Substitutions in a nanobody against Longitudinals lacking protein-like

Target, Longitudinals lacking protein-like from Chrysomelidae: MEDSELFGLRWDNYQSNLAASLYSLYKDMELCDVTISADGKSLRAHKNVLSVCSPYFKELFMANPGKDTTIILHGVDYNTLCSILEFIYQGEVTICQEEYEQFIRVAETLKLQGPTNNSSSLSSVNWIYNIGFTFIKM

Starting nanobody, numbered sequentially along the chain: QVQLVESGGGLVRPGGSLRLSCAASGSISDLEFMGWYRQAPGKQRELVARIRRLGGTRYADSVKGRFTISRDNAKNAVYLQMNSLKPEDTAVYYCNAYKGFSSGTQYWGQGTQVTVSS

The two are predicted to dock like this:
Amino acid sequence: MEDSELFGLRWDNYQSNLAASLYSLYKDMELCDVTISADGKSLRAHKNVLSVCSPYFKELFMANPGKDTTIILHGVDYNTLCSILEFIYQGEVTICQEEYEQFIRVAETLKLQGPTNNSSSLSSVNWIYNIGFTFIKM
Amino acid sequence: QVQLVESGGGLVRPGGSLRLSCAASGSISDLEFMGWYRQAPGKQRELVARIRRLGGTRYADSVKGRFTISRDNAKNAVYLQMNSLKPEDTAVYYCNAYKGFSSGTQYWGQGTQVTVSS
């Protein structure tokens, strides 16, 4: 018995292109299913992206399975919210030194640990060491 | 890749208002933030205000409550509304854009003069 001819098909840069496409959906506010509010301002996002990067969001959305959810982040200014979501969708963000303390506090509260990390409360410290930060003079 | 052109500078009396505009030659939607710096004679250039892609802002303490930065991605423009102007606001104002962490590329305009004088 002779085998049929096989063709291997691959998208080059699939994972990076998928991440860039999700970021495009975020920038254009397309297919969003959650509103995040801080400092009286809001932006739209995707529950699945937030959940894979944040156990805090994952647990919150699993406990509240409604279709249109609004999350209010108390004590967070809108600039920090923007920088946190940029970080979630891009894996990188630029913040100035004066913004660093609030950014880290919010990131720790959200338990940001990347898509494959299942670490405990100690992960917030390990998370910081595994993620690079650069301060940029402007 | 991106050219920035400022406009709207001029001479104004103390307490007056001006609105600066910065027109970009290309899309600003991919720029992590845009902003305004100023440089007075004999002084170092300092941040005035900057705005992130989706509207997060930061202001110098000296201008908080008086200046408002905004951006319009559809028009590829950034604006600085300057109210309650003081003589110490006299400077050349530069539009700035920052593409992002991976590239680190910054773009600068040529500057527009703002003079606050009796």
């Amino acid at each position: 018995m002779e085998d049929s001819e096989l063709f291997g098909l691959r998208w080059d840069n699939y994972q990076s292109n998928l991440a860039a496409s999700l970021y495009s959906l975020y920038k254009d506010m397309e297919l969003c299913d959650v509103t995040i509010s801080a400092d009286g301002k809001s932006l739209r996002a995707h529950k699945n992206v937030l959940s894979v990067c944040s156990p805090y969001f994952k647990e919150l959305f699993m406990a509240n399975p409604g279709k249109d959810t609004t999350i209010i982040l108390h004590g967070v200014d809108y600039n920090t919210l923007c920088s946190i979501l940029e970080f979630i969708y891009q894996g990188e963000v630029t913040i100035c030194q004066e913004e660093y303390e609030q950014f880290i506090r919010v990131a720790e509260t959200l338990k940001l640990q990347g898509p494959t990390n299942n670490s405990s409360s100690l992960s917030s410290v390990n998370w910081i060491y595994n993620i690079g930060f650069t301060f940029i003079k402007m | 890749q991106v050219q920035l052109v400022e406009s709207g500078g001029g001479l104004v009396r103390p307490g007056g208002s001006l609105r600066l505009s910065c027109a970009a030659s290309g899309s600003i939607s991919d720029l992590e933030f845009m902003g305004w710096y100023r440089q007075a004679p004999g002084k170092q250039r300092e941040l005035v205000a900057r705005i992130r892609r989706l509207g997060g802002t930061r202001y110098a303490d000296s201008v908080k409550g008086r200046f408002t930065i905004s951006r319009d991605n559809a028009k590829n423009a950034v604006y600085l509304q300057m109210n309650s102007l003081k003589p110490e606001d006299t400077a050349v104002y530069y539009c700035n854009a920052y593409k992002g962490f991976s590239s680190g590329t910054q773009y600068w305009g040529q500057g527009t003069q703002v003079t606050v004088s009796s």

All structures and binding outcomes here were computed, and none was measured by experiment.

Mutant 1. When introduced into the starting binder, L54I and N96D had essentially no effect on predicted binding. In CDR2, L54 had rested against target Y26, and I54 also reached Y23 and K27. In CDR3, N96 had only grazed target M138, and D96 made no lasting contact. The pose shifted: binder R52 moved a hydrogen bond from target N79 to S83, and the backbone of binder T57 bonded to N79. With no net gain, the starting design was kept.

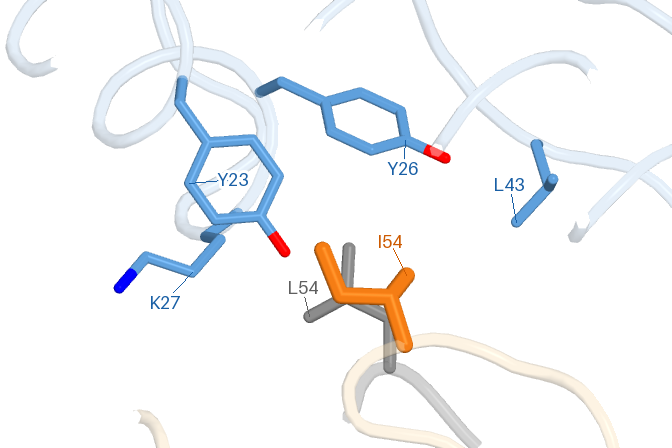
L54I beside target Y23, Y26 and K27, with the old binder laid onto the new pose, the old side chain gray, the new one orange and target residues blue. Throughout, dashed lines are the polar contacts of just the one model drawn; the text goes by what most predictions agree on, which may be fewer bonds.

Mutant 2. Predicted engagement of the target by the G56L variant waned. G56 in CDR2 had lain at the edge of contact with target Y78, N79 and C82, and with leucine there the binder could not be placed reliably. A side chain may have crowded this helical surface, or the loop may have needed the backbone freedom of glycine.

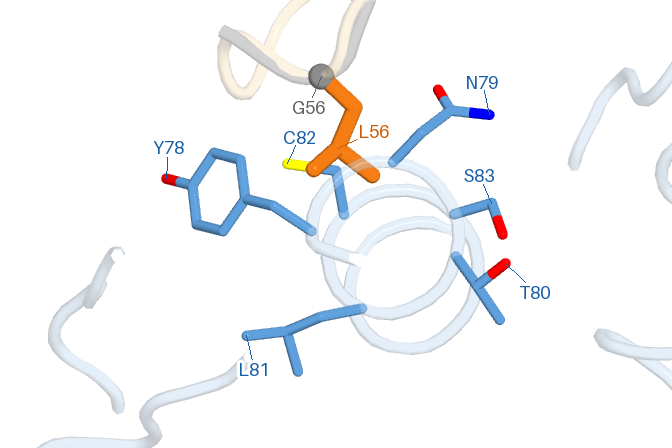
G56L laid onto the earlier pose, near target Y78, N79 and C82.

Mutant 3. Introduced into the best design so far, E32Q and L54G produced a loss in predicted binding. E32 in CDR1 had lain against target T94, hydrogen bonding to its side chain and backbone, while L54 had covered target Y26. Glutamine removed a charge and glycine a hydrophobic side chain, but the mutant's pose was uncertain and the two effects could not be separated.

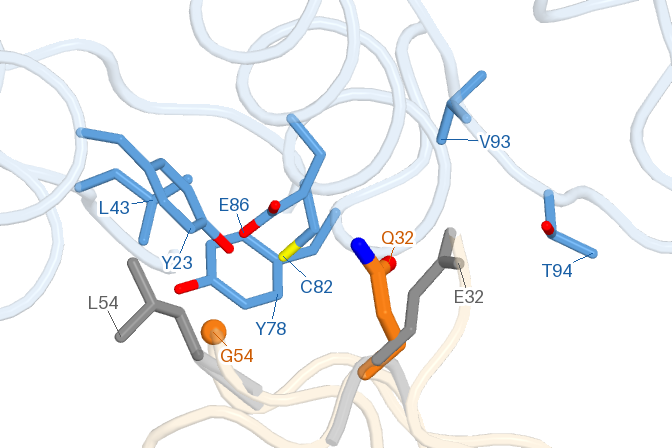
E32Q and L54G among target residues including Y23, Y78, E86 and T94.

Mutant 4. Y98P was evaluated, and this binder was predicted to bind more weakly than the best design so far. Y98 in CDR3 had hydrogen bonded to target T94 and nestled against T94, I136 and M138. No dependable pose emerged with proline, which lacks both the aromatic ring and the hydroxyl and may also have distorted the backbone.

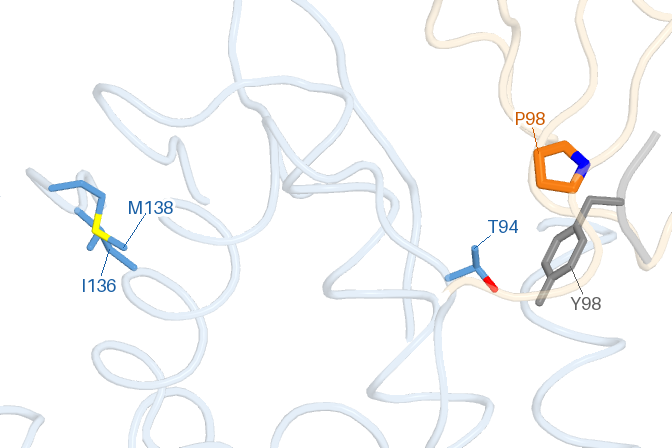
Y98P with target T94, I136 and M138.

Mutant 5. When introduced into the binder, G56A impaired predicted binding. Even a methyl group at this position, next to target Y78, N79 and C82, left the complex poorly defined. Since alanine fared worse just as leucine had, the site probably required glycine itself, for either clearance or loop shape.

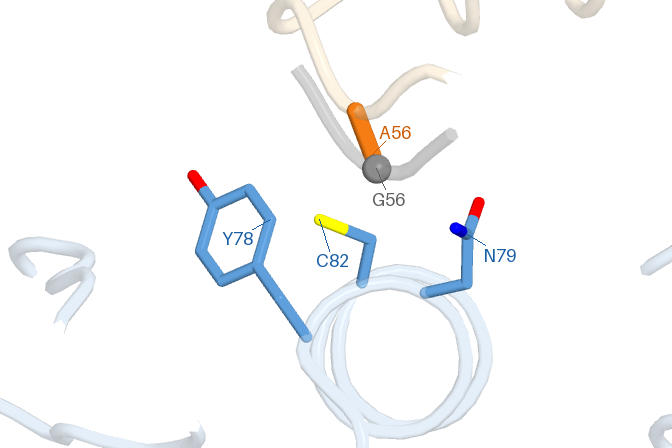
G56A with target Y78, N79 and C82.

Mutant 6. Modelled engagement by the N96P and Y98F variant weakened, and its placement was unreliable. Binder N96 had scarcely reached target M138, so little direct contact was at stake, but proline could have disturbed the base of CDR3. F98 kept the ring while losing the hydroxyl that had bonded to target T94. Either substitution could have been responsible.

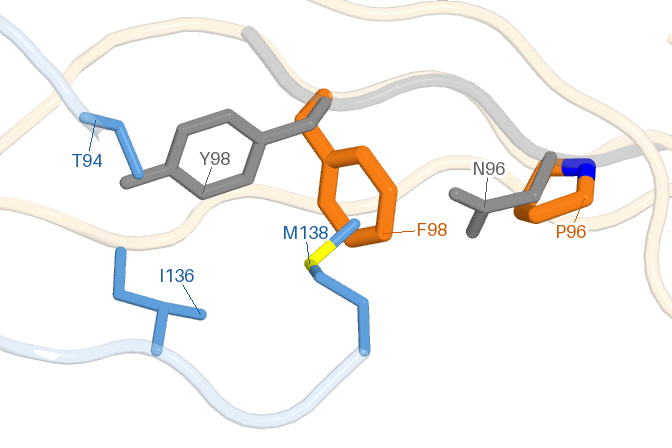
Y98F and N96P laid onto the earlier pose, near target T94, I136 and M138.

Mutant 7. Introduced into the best design so far, L54Y reduced predicted binding. The leucine had sat against target Y26, whereas the tyrosine mutant found no convincing position on the target. Given that isoleucine had been tolerated in mutant 1, this helical patch may have suited an aliphatic side chain better than a large, rigid ring with a polar tip.

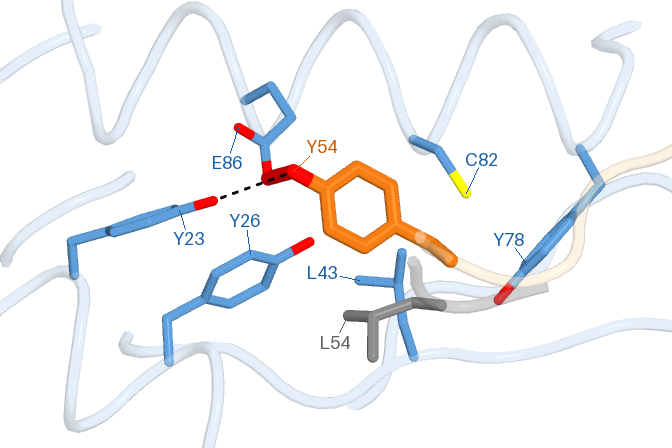
L54Y among target residues including Y23, Y26, Y78 and C82.

Mutant 8. R52Y and Y98F were evaluated together, and the binder was expected to bind less strongly than the best design so far. R52 in CDR2 had hydrogen bonded to target N79 and the T94 backbone, leaned on S83 and formed a salt bridge with E99. Tyrosine could not supply that charge, and F98 again lacked the hydroxyl for target T94. The pose was unresolved, and neither loss was isolated.

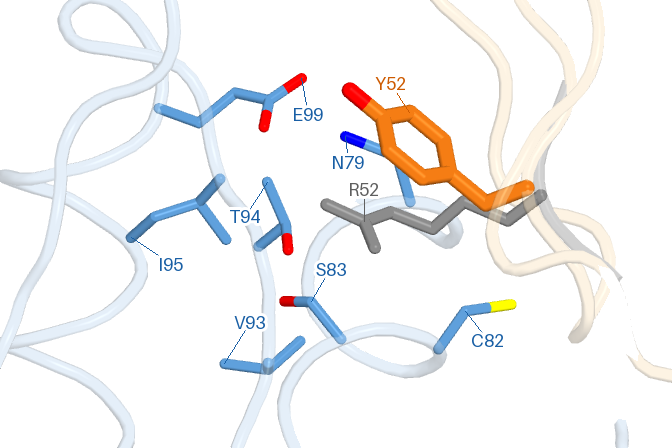
R52Y laid onto the earlier pose, near target N79, S83, T94 and E99.

Mutant 9. When introduced into the binder, S102A lowered predicted binding. S102 in CDR3 had hydrogen bonded to the target loop residue E92 through both backbone and side chain. Alanine removed the hydroxyl, which may have loosened that attachment, although the model was too uncertain to show it.

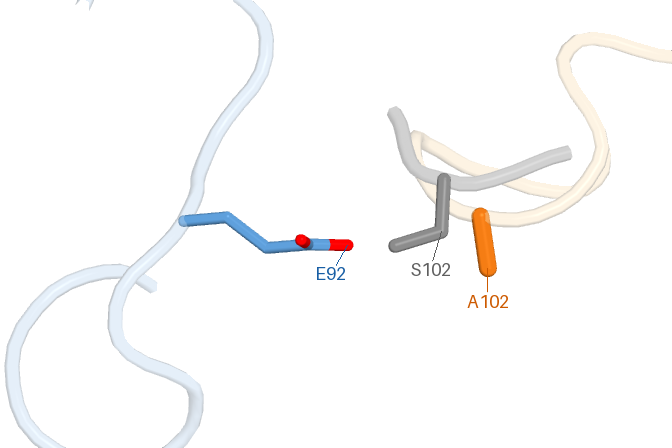
S102A laid onto the earlier pose, beside target E92.

Mutant 10. Computed engagement by the S102T variant declined. Threonine retained a hydroxyl that could in principle bond to target E92, yet no trustworthy pose was obtained. Taken with S102A, this suggested that the position favored the small, unbranched shape of serine as well as its polarity.

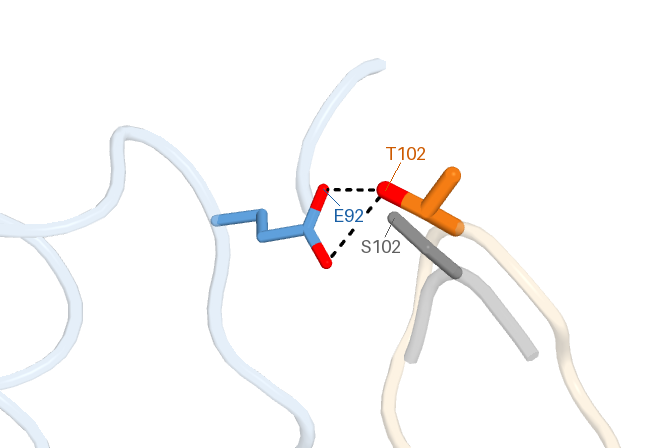
S102T beside target E92.

Mutant 11. Introduced into the best design so far, G56F and Y98N produced a drop in predicted binding, with no well-defined complex. Phenylalanine added bulk where glycine had skirted target Y78, N79 and C82, and asparagine removed the ring that had met target T94, I136 and M138. The result agreed with earlier losses at both positions but could not be assigned to one.

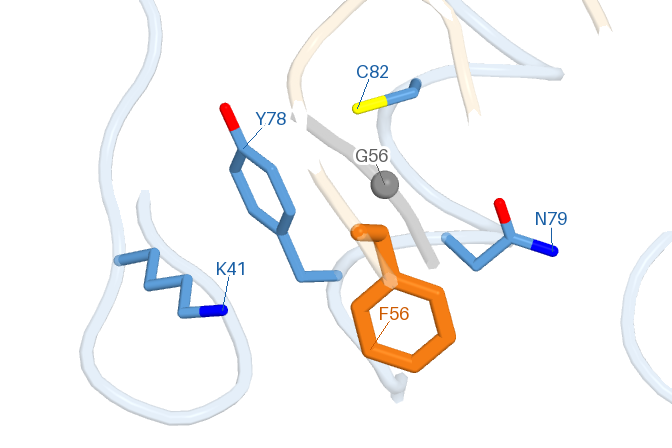
G56F with target K41, Y78, N79 and C82.

Mutant 12. R53V was evaluated, and this binder was predicted to bind far more strongly than the best design so far. R53 in CDR2 had stacked against and hydrogen bonded to target Y23, and had formed a salt bridge with E86. V53 gave these up and settled against target K27. Binder R52 switched its salt bridge from target E99 to E86, and the backbone of binder S29 gained a hydrogen bond to K27. The compact valine may have let the loops seat better, leaving E86 to a single arginine and removing a positive charge near K27. R53V was carried forward.

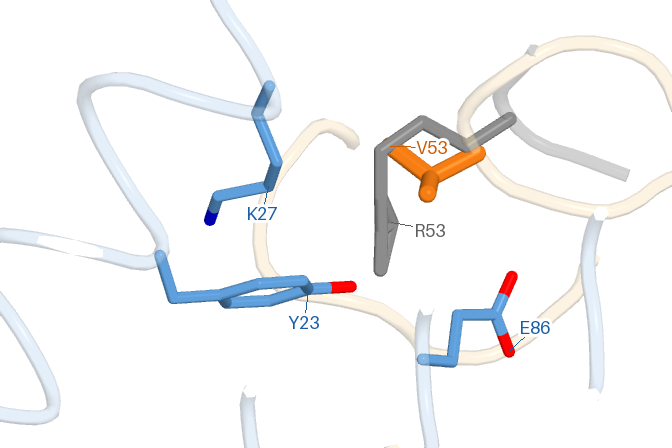
R53V with target Y23, K27 and E86.

Mutant 13. When introduced into the R53V binder, G56L and T57H severely impaired predicted binding. These CDR2 neighbors had been in only marginal contact with the target, G56 with Y78, N79 and C82, and T57 with N79. The enlarged pair yielded no credible pose. G56L had already been unfavorable in the starting design, but the share of T57H could not be judged from this mutant.

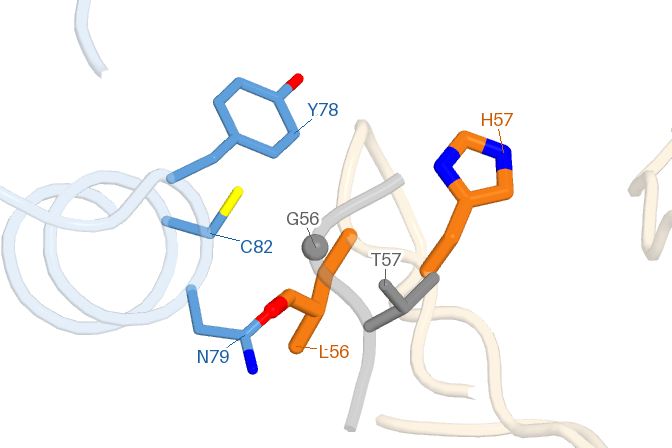
G56L and T57H with target Y78, N79 and C82.

Mutant 14. Predicted engagement by the T57H variant, again built on R53V, fell sharply. Threonine had just brushed target N79, and histidine made similarly faint contact with K41 and N79. Binder R52 regained a salt bridge with target E99. These contacts did not explain so large a loss, but T57H was evidently sufficient for one without G56L.

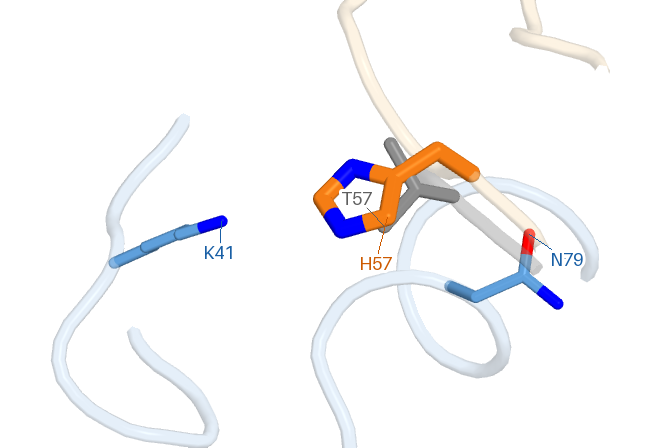
T57H with target K41 and N79.

Mutant 15. Introduced into the best design so far, L54M and Q106M produced a gain in predicted binding. M54 preserved the leucine's contact with target Y26 and its backbone hydrogen bond to Y78, and extended to K27 and M29. Position 106 in CDR3 had no stable target contact as either glutamine or methionine. The flexible, unbranched M54 plausibly followed the surface better, though it was not tested alone. Both substitutions were carried forward.

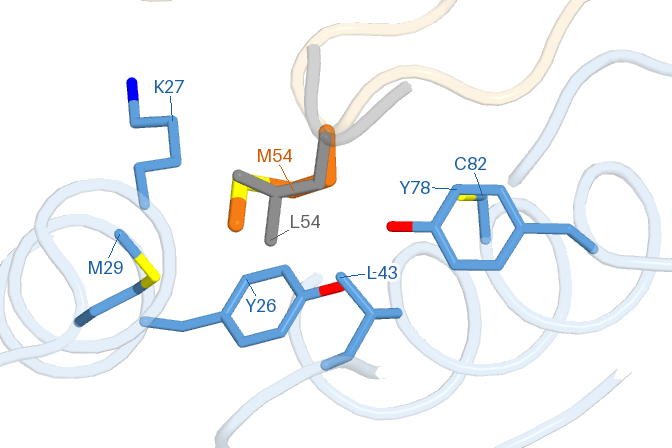
L54M with target Y26, K27, M29 and Y78.

Mutant 16. L31F and F101M were evaluated together, and the binder was predicted to bind more strongly than the best design so far. Position 31 in CDR1 made no consistent target contact before or after, and M101 in CDR3 lay against target E92 as F101 had. Binder Y98 recovered a hydrogen bond to target T94, while binder E32 lost its bond to the T94 side chain. This exchange did not clearly account for the gain, and neither substitution could be credited separately. Both were kept.

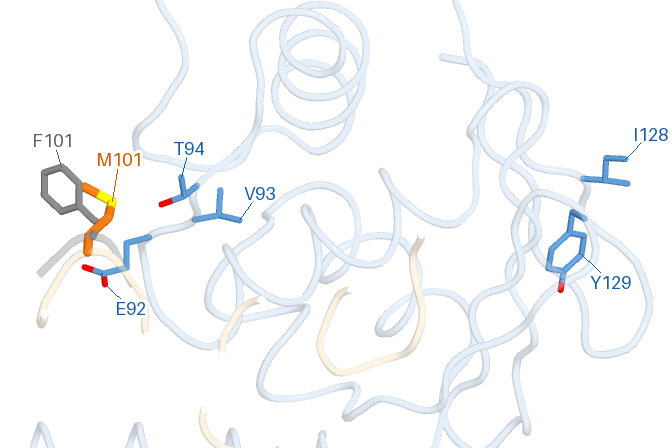
F101M with target E92, V93 and T94.

The best design overall carried L31F, R53V, L54M, F101M and Q106M. It had a confidently modelled interface and was predicted to bind far better than the start.

Final nanobody: QVQLVESGGGLVRPGGSLRLSCAASGSISDFEFMGWYRQAPGKQRELVARIRVMGGTRYADSVKGRFTISRDNAKNAVYLQMNSLKPEDTAVYYCNAYKGMSSGTMYWGQGTQVTVSS

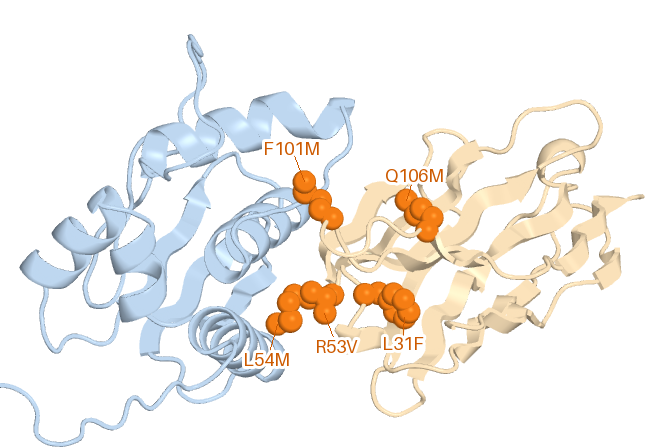
The final complex, with the target pale blue, the binder pale orange and side chains that differ from the start as orange spheres.

On the target's helices, the predictions favored compact or flexible aliphatic side chains: binder V53 against target K27 and E86, and M54 against Y26 and K27. Backbone hydrogen bonds from binder S29 to target K27 and from M54 to Y78 supported them. Binder arginines suited the acidic residues, with R52 paired to target E86 and R58 to E99 while also touching C96.

On the target's loop, the predictions favored a mix of hydrogen bonding and close packing around T94. Binder E32 and R52 bonded to its backbone, Y98 bonded to its side chain, and F33 lay against it, while M101 covered target E92. Binder E32 ended close to the like charge of target E86, a possible liability, though its only replacement came in a double mutant that fared worse.

The predictions argued against any side chain at binder position 56, histidine at 57, tyrosine at 54 and a return to arginine at 53. They also favored keeping S102, although it was tested only in the starting design and was not among the final contacts. Every mutant that replaced Y98 or R52 fared worse, but only Y98P tested either position alone.